Mutations in a minibinder against a LysM domain-containing protein

The target was a LysM domain-containing protein from Halobacteroidaceae, possibly a single domain of it.

Target sequence: MANKILIILEQKQLHFYNNGQLDRSFSVAVGKQNTPTPTGNFSIINKIKNPYNPTLGTRWLQFTSRMHGIHGTNQPHLIGQAVSKGCVRMYNRDVEYIFPQVSIGTTVQIKTTTAQENVEYFIYTVQVNDSLYHLARKFETTIANIIKINNLENKNLIYPGQQLKIPL

Starting binder sequence: MTAEEAKKLIMKLAGRYSARKVAKIMKKKVGGKLSAKDKAELTEYLEDIKENTDFPAKELAEVLLKEFLGQ

A model of the two together, with the target as the first chain:
């Protein structure tokens, strides 16, 4: 199997697959809402080690003819944020890890989300004395899965009468 | 030389050299060899990069528009 890069924009993560198996996942910066990182299926079309401009950090991996790329950074504090005009930024150490394992033609798949589009669920109405722990055990899932499918911002709070999506 | 061939050359040089050096190479290899139609197409391509990307691709587009295409 070939190597593959999967980027999930909502997660702000890049998942690197080595011979079809998930090797590592990395935090990334992505495009702003009004200048988003393009979604779809791309291929690496150019690679540069130690590019001329320091804002690219230590590596450049281009995936569009419009100069979008996966690259390092001289502003590592922005990793994990939606701040670019479409490029995907990595810590220099992280892009240096994947760079030798990526060739011209390597697949770059970019999606907004992944898990929620493929997850079927039912609606459960929270009862008095329910907790996420109890519900995860009752419905044979995990607290993390319930939090994720419901986008719970305060991950430990549920209230009686609240409607929760429970993954099947 | 077509606009498509000029775009490929720009992509080959981008990131390897400063924006000004890329413009100098483009002037030397391409200068005067683009039809009005191809020059307009390349201008539109570079304007898109200028407006819709960050430094350093934005800087490259700005320099090429000014110093290679005379815009």
């Amino acid at each position: 199997m070939a190597n593959k890069i999967l980027i999930i924009l909502e997660q702000k993560q890049l998942h690197f697959y080595n011979n079809g198996q998930l090797d590592r996942s990395f935090s990334v910066a992505v495009g702003k809402q009004n200048t988003p990182t393009p979604t779809g299926n791309f291929s690496i079309i150019n690679k540069i080690k130690n590019p001329y401009n320091p804002t690219l950090g230590t590596r450049w991996l281009q995936f569009t003819s419009r100069m979008h790329g996966i690259h390092g950074t001289n502003q590592p504090h922005l990793i994990g944020q939606a701040v670019s005009k479409g490029c995907v930024r990595m810590y220099n150490r992280d892009v240096e890890y994947i760079f030798p394992q990526v060739s011209i033609g390597t697949t770059v798949q970019i999606k907004t989300t992944t898990a929620q589009e493929n997850v079927e669920y039912f609606i459960y109405t929270v009862q008095v004395n329910d907790s996420l722990y109890h519900l995860a055990r009752k419905f044979e899932t995990t607290i993390a899965n319930i939090i994720k499918i419901n986008n719970l911002e305060n991950k430990n709070l549920i209230y009686p009468g609240q409607q929760l999506k429970i993954p099947l | 030389m077509t606009a498509e061939e000029a775009k490929k050359l720009i992509m080959k040089l981008a990131g390897r050299y400063s924006a000004r050096k890329v413009a100098k190479i483009m002037k030397k290899k391409v200068g005067g060899k683009l039809s009005a139609k191809d020059k307009a197409e390349l201008t539109e391509y570079l304007e898109d990069i200028k407006e819709n990307t960050d430094f350093p691709a934005k800087e490259l587009a700005e320099v090429l528009l000014k110093e290679f295409l005379g815009q």

All structures and effects on binding described here were computed, and none was measured by experiment.

The first design changed the binder by D54W, and the predicted outcome for binding was a decline. D54, in a loop, had rested against the target's K85, whereas the tryptophan variant could not be placed reliably on the target. A small acidic side chain probably suited the neighbourhood of that lysine better than a bulky ring. The starting binder remained the best design so far.

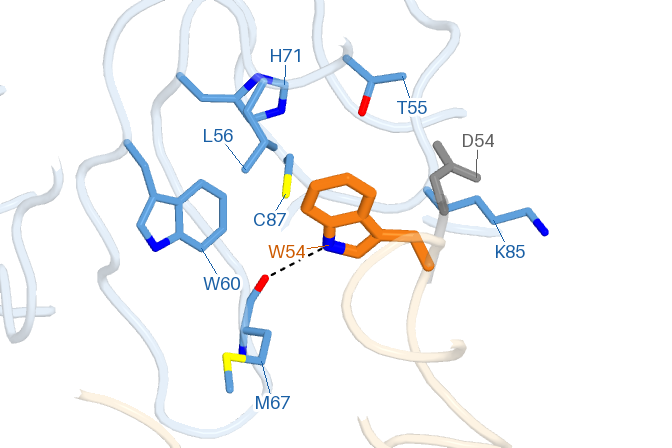
D54W, with the old side chain in gray, the new one in orange, and target residues including W60, M67, K85 and C87 in blue. The close-ups each come from a single predicted structure, whose polar contacts are dashed; the text counts only contacts that most of the models share.

Set against the best design so far, the Y17L variant was predicted to bind about the same. This loop tyrosine only grazed the target's Y52, and so did the leucine, which suggested that the aromatic ring contributed little. The mutation was not kept.

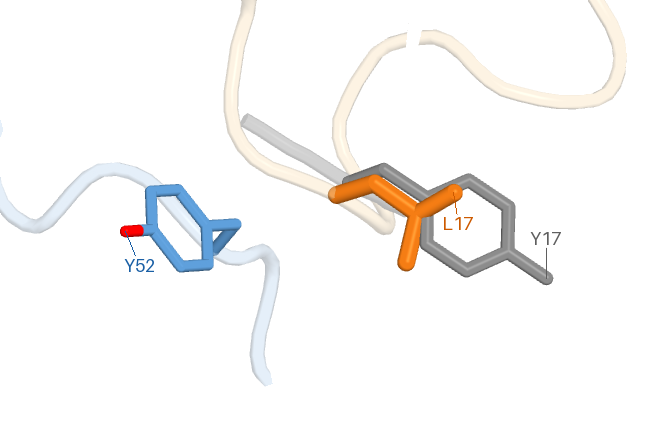
Y17L beside the target's Y52.

For E51Q, in the binder's third helix, predicted binding moved in neither direction. The glutamate had brushed the target's K85, while the glutamine held no consistent contact, and the binder's D54 gained packing against the target's S84. The negative charge at position 51 seemed dispensable, but removing it brought no clear benefit, so E51 stayed.

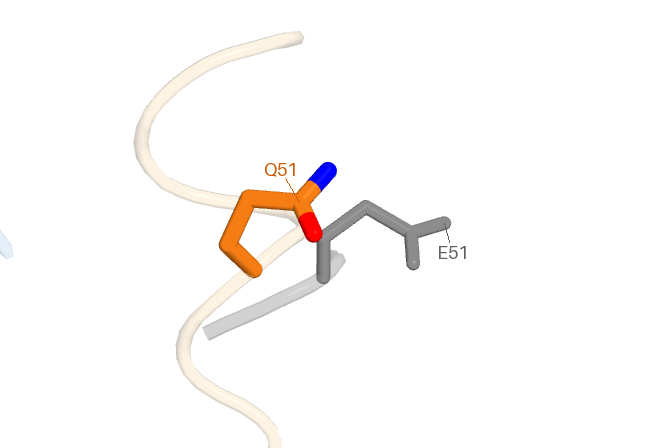
E51Q, with no target residue near enough to be drawn.

I judged the pair D48H and D54M a heavy loser for predicted binding. D48, in the third helix, had formed a salt bridge with the target's R66, and the loop residue D54 had lain against the target's K85. With both replaced, the modelled complex became uncertain. Removing acids that faced basic target residues was a plausible cause, although this design could not divide the loss between the mutations. Both were dropped.

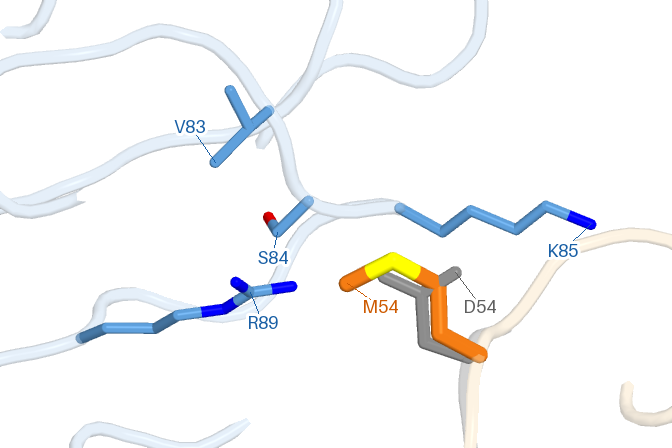
D54M, with the variant laid onto the earlier design's pose, near the target's V83, S84, K85 and R89.

The A14I variant was expected to bind less strongly than the best design so far. The loop alanine had sat against the target's M67, and with isoleucine no dependable binding arrangement emerged. A larger hydrophobic group can suit a methionine neighbour, but there may have been no room here for a branched side chain. A14 was retained.

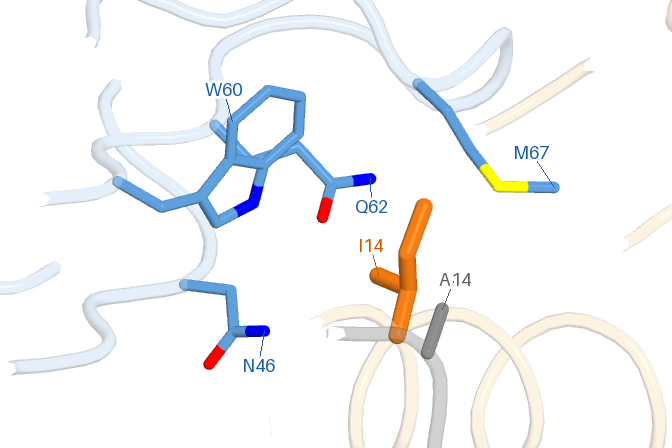
A14I among the target's N46, W60, Q62 and M67.

The next design carried D48Y alone, and the computed result was a steep decline in binding. Tyrosine could not reproduce the salt bridge from the third helix to the target's R66, and the binder's position became doubtful. Replacing D48 was thus enough for a large loss, and together with the earlier double mutation this pointed to a need for negative charge opposite the arginine. The aspartate stayed.

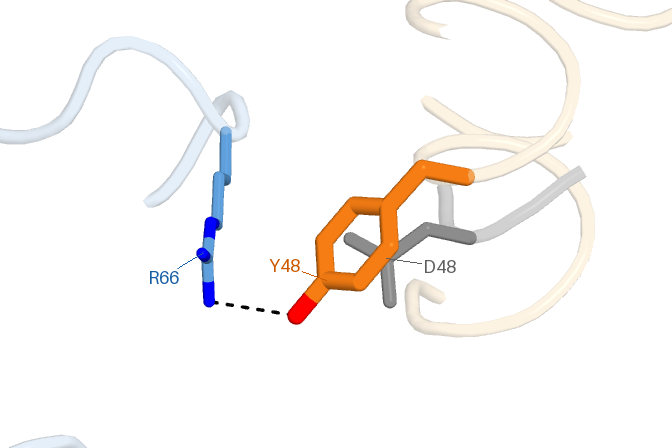
D48Y beside the target's R66.

Compared with the best design so far, the T53Q variant was predicted to bind far more tightly. The loop threonine had only skimmed the target's R66 and K85. Glutamine made hydrogen bonds to the target's H68 and to the backbone of its R66, probably because the longer side chain carried a polar group within their reach. An unfavorable approach between the positive charges of the binder's K58 and the target's K85 also disappeared. T53Q was carried forward.

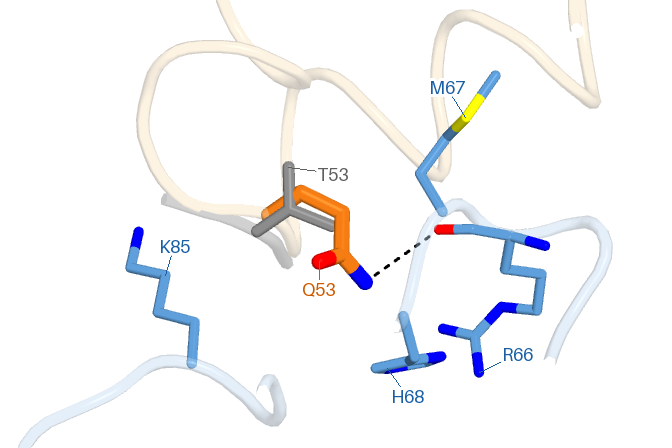
T53Q with the target's R66, M67, H68 and K85.

With Y45W added in the third helix, the direction of predicted binding was upward. Tyrosine had hydrogen-bonded to the backbone of the target's S65, and tryptophan, whose ring NH is also a donor, preserved that bond. The new contact lay a helical turn away, where the binder's I49 settled against the target's M67. The larger ring may therefore have helped by adjusting how the helix sat. The best design so far now held Y45W and T53Q.

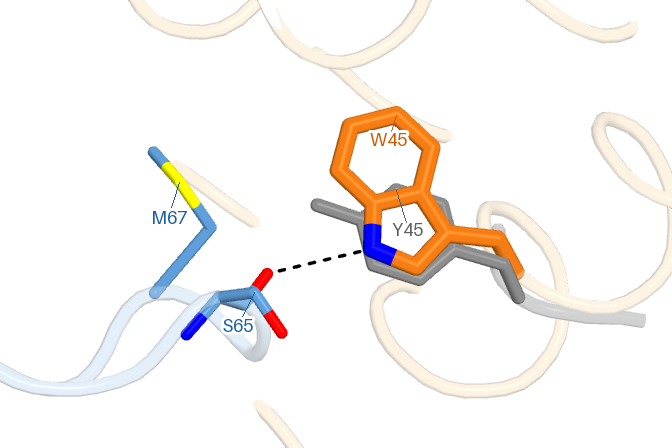
Y45W with the target's S65 and M67.

I rated V30A neutral for predicted binding. Position 30 lay in the binder's second helix, and neither valine nor alanine made a lasting contact with the target, so trimming the side chain apparently took nothing from the interface. The mutation was set aside.

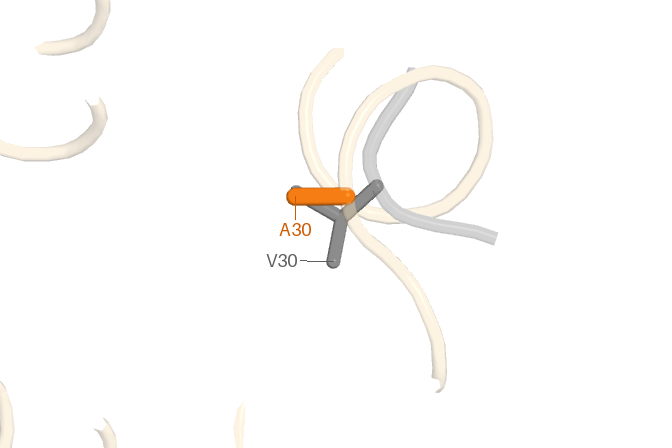
V30A, with no target residue within drawing distance.

The V22I variant was expected to bind about as strongly as the best design so far. This second-helix position did not engage the target with either residue. The binder's A14 moved into firmer contact with the target's M67, but that brought no evident advantage, and V22 stayed.

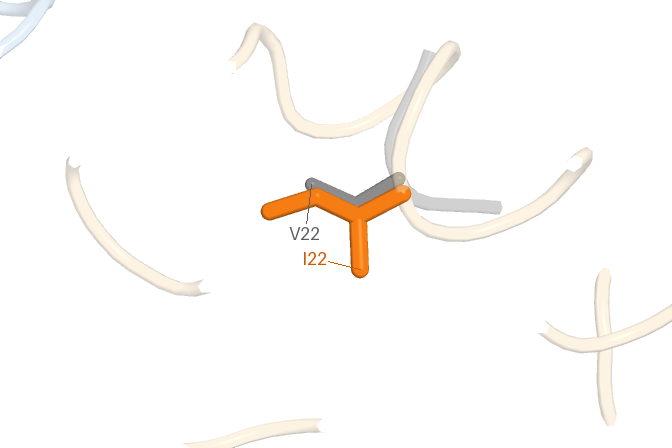
V22I, with no target residue close enough to appear.

The binder was next given F55W, and the outcome was a large drop in predicted binding. The loop phenylalanine had packed against the target's N53 and T55, whereas tryptophan lost the former and scarcely reached the latter. The bigger ring thus made less contact, presumably because it could not lie where the phenyl ring had. It was not adopted.

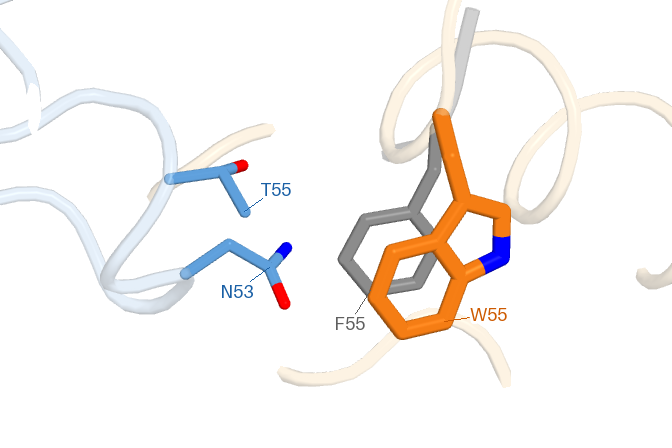
F55W with the target's N53 and T55.

Relative to the best design so far, the F55Y variant was modelled as a weaker binder. Tyrosine stayed against the target's T55 and exchanged packing on its N53 for a hydrogen bond. Elsewhere, the binder's M11 gained contact with the target's M67, while the binder's R16 lost its packing with the target's I48. The loss was smaller than with tryptophan, and both results suggested a site fitted to a plain phenyl ring, where even a new hydrogen bond did not pay for extra bulk. F55 was kept.

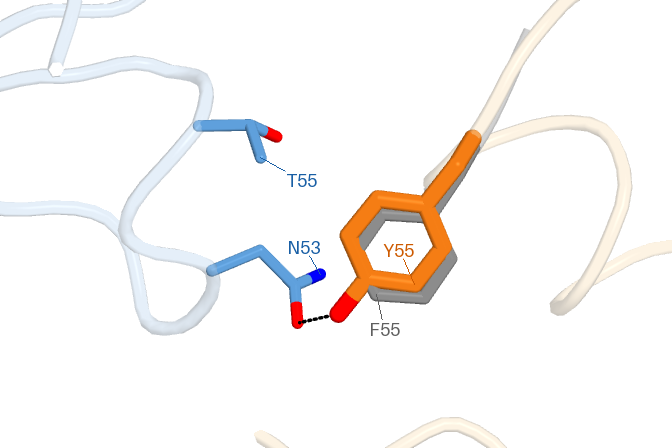
F55Y with the target's N53 and T55.

For Y17H, computed binding showed no real movement. Histidine made the same glancing contact with the target's Y52 as tyrosine and leucine had, reinforcing the view that this loop side chain was peripheral. The best design so far was unchanged.

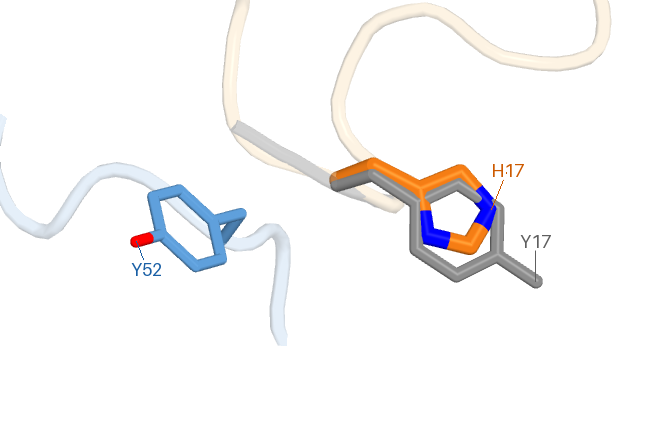
Y17H beside the target's Y52.

I counted G15V a loser by a wide margin for predicted binding. The loop glycine had formed a main-chain hydrogen bond with the backbone of the target's Y52, and the valine variant found no convincing position on the target. Glycine allows close backbone approaches and conformations that valine resists, and either property could have been needed for this bond. G15 stayed.

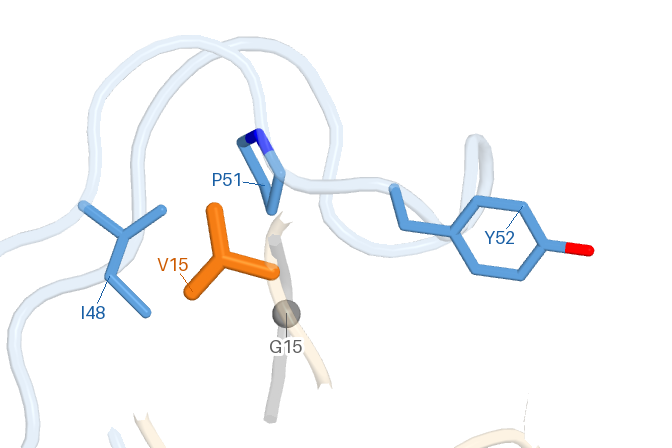
G15V near the target's I48, P51 and Y52.

The I49T variant was predicted to bind much less strongly. From the third helix, isoleucine had pressed against the target's M67, and with threonine the complex could no longer be modelled with confidence. Threonine is similarly branched but smaller and polar, so it probably gave the methionine a poorer hydrophobic partner and may also have loosened the binder's own packing. The mutation was discarded.

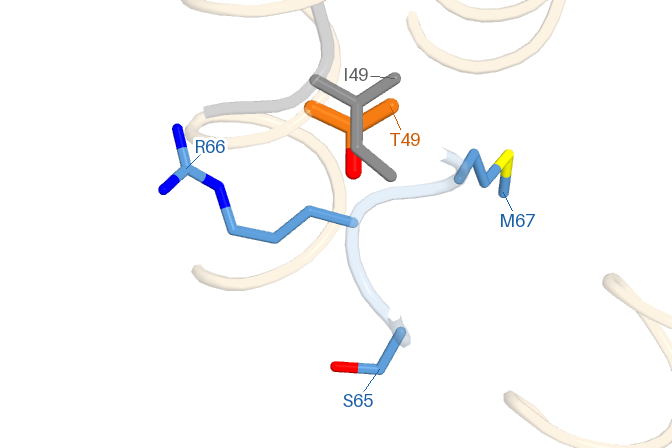
I49T with the target's S65, R66 and M67.

Another design introduced A14L, and the predicted outcome was a sharp decline in binding. In the best design so far, this loop alanine lightly touched the target's I48 and M67. Leucine packed against the target's W60 and M67, and the binder's W45 also reached that methionine. These added contacts did not explain the loss. Since isoleucine had also done worse here, the simplest inference was that the position needed a small side chain, and alanine was retained.

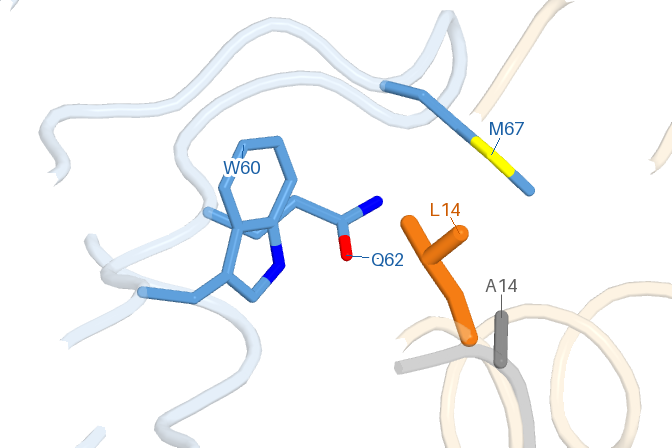
A14L among the target's W60, Q62 and M67.

Against the best design so far, the variant combining Q53V and K58S was computed to bind more tightly. At loop position 53, valine gave up the hydrogen bonds to the target's H68 and R66 backbone and instead made hydrophobic contact with its M67. Position 58, in the fourth helix, had no stable contact as lysine or serine.

Elsewhere, the target's M67 gained the binder's M11 as a partner and lost the binder's I49. The binder's E51 formed a backbone hydrogen bond to the target's K85, and the binder's D54 packed against the target's S84. Valine may have reseated the loop, and serine may have eased longer-range repulsion from the target's basic residues, but neither mutation was tested alone, so neither could be credited. Both were carried forward.

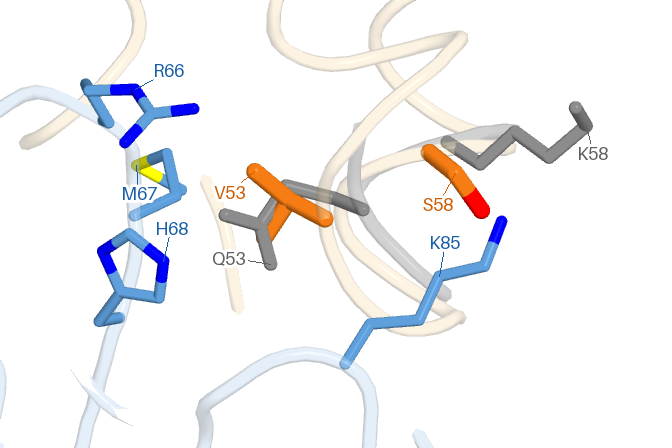
The Q53V and K58S design, with the target's R66, M67, H68 and K85.

With R16I, predicted binding stayed about level. The loop arginine had hydrogen-bonded to the backbone of the target's K47 and leaned on its I48, while isoleucine merely brushed the target's Y52. The contacts did not account for so little change, and the arginine's interactions may have been worth less than they looked. The mutation was not taken up.

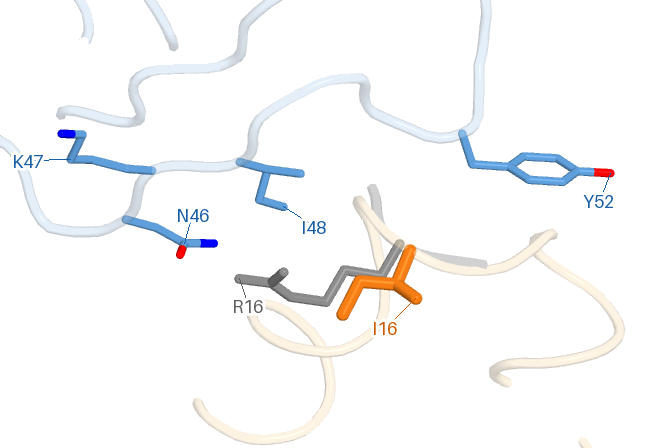
R16I with the target's N46, K47, I48 and Y52.

The best design overall was the one produced by Q53V and K58S, which differed from the start by Y45W, T53V and K58S. It was predicted to bind far better than the starting binder, and its interface was modelled with confidence.

Final binder sequence: MTAEEAKKLIMKLAGRYSARKVAKIMKKKVGGKLSAKDKAELTEWLEDIKENVDFPASELAEVLLKEFLGQ

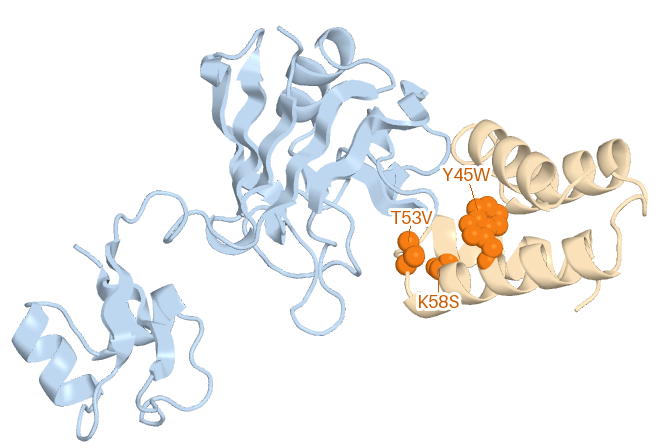
The whole final complex, with the target in pale blue, the binder in pale orange, and the side chains that differ from the start as orange spheres.

Taken together, the predictions favored acidic side chains opposite the target's basic residues. In the final model, the binder's D48 formed a salt bridge with the target's R66. The binder's D54 formed another with the target's R89 and hydrogen-bonded to the target's backbone at K85, G86 and C87. Every design that replaced either aspartate did worse.

They also favored closely fitted hydrophobic contact around the target's M67, supplied in the end by the binder's M11, V53 and A57, with the binder's I49 alongside against the target's R66. At binder position 53, glutamine was much better than threonine, and valine was better again in the company of K58S. Tryptophan was preferred to tyrosine at binder position 45, where it kept the hydrogen bond to the target's S65 backbone. Phenylalanine was preferred at binder position 55, against the target's N53 and T55. Small residues were favored at binder positions 14 and 15, with glycine at 15 pairing with the backbone of the target's Y52.

The binder changes to avoid, on these predictions, were loss of the acids at 48 and 54, added bulk at 14, 15 or 55, and a small polar residue at 49. The mutations tried at 16, 17, 22, 30 and 51 made little difference.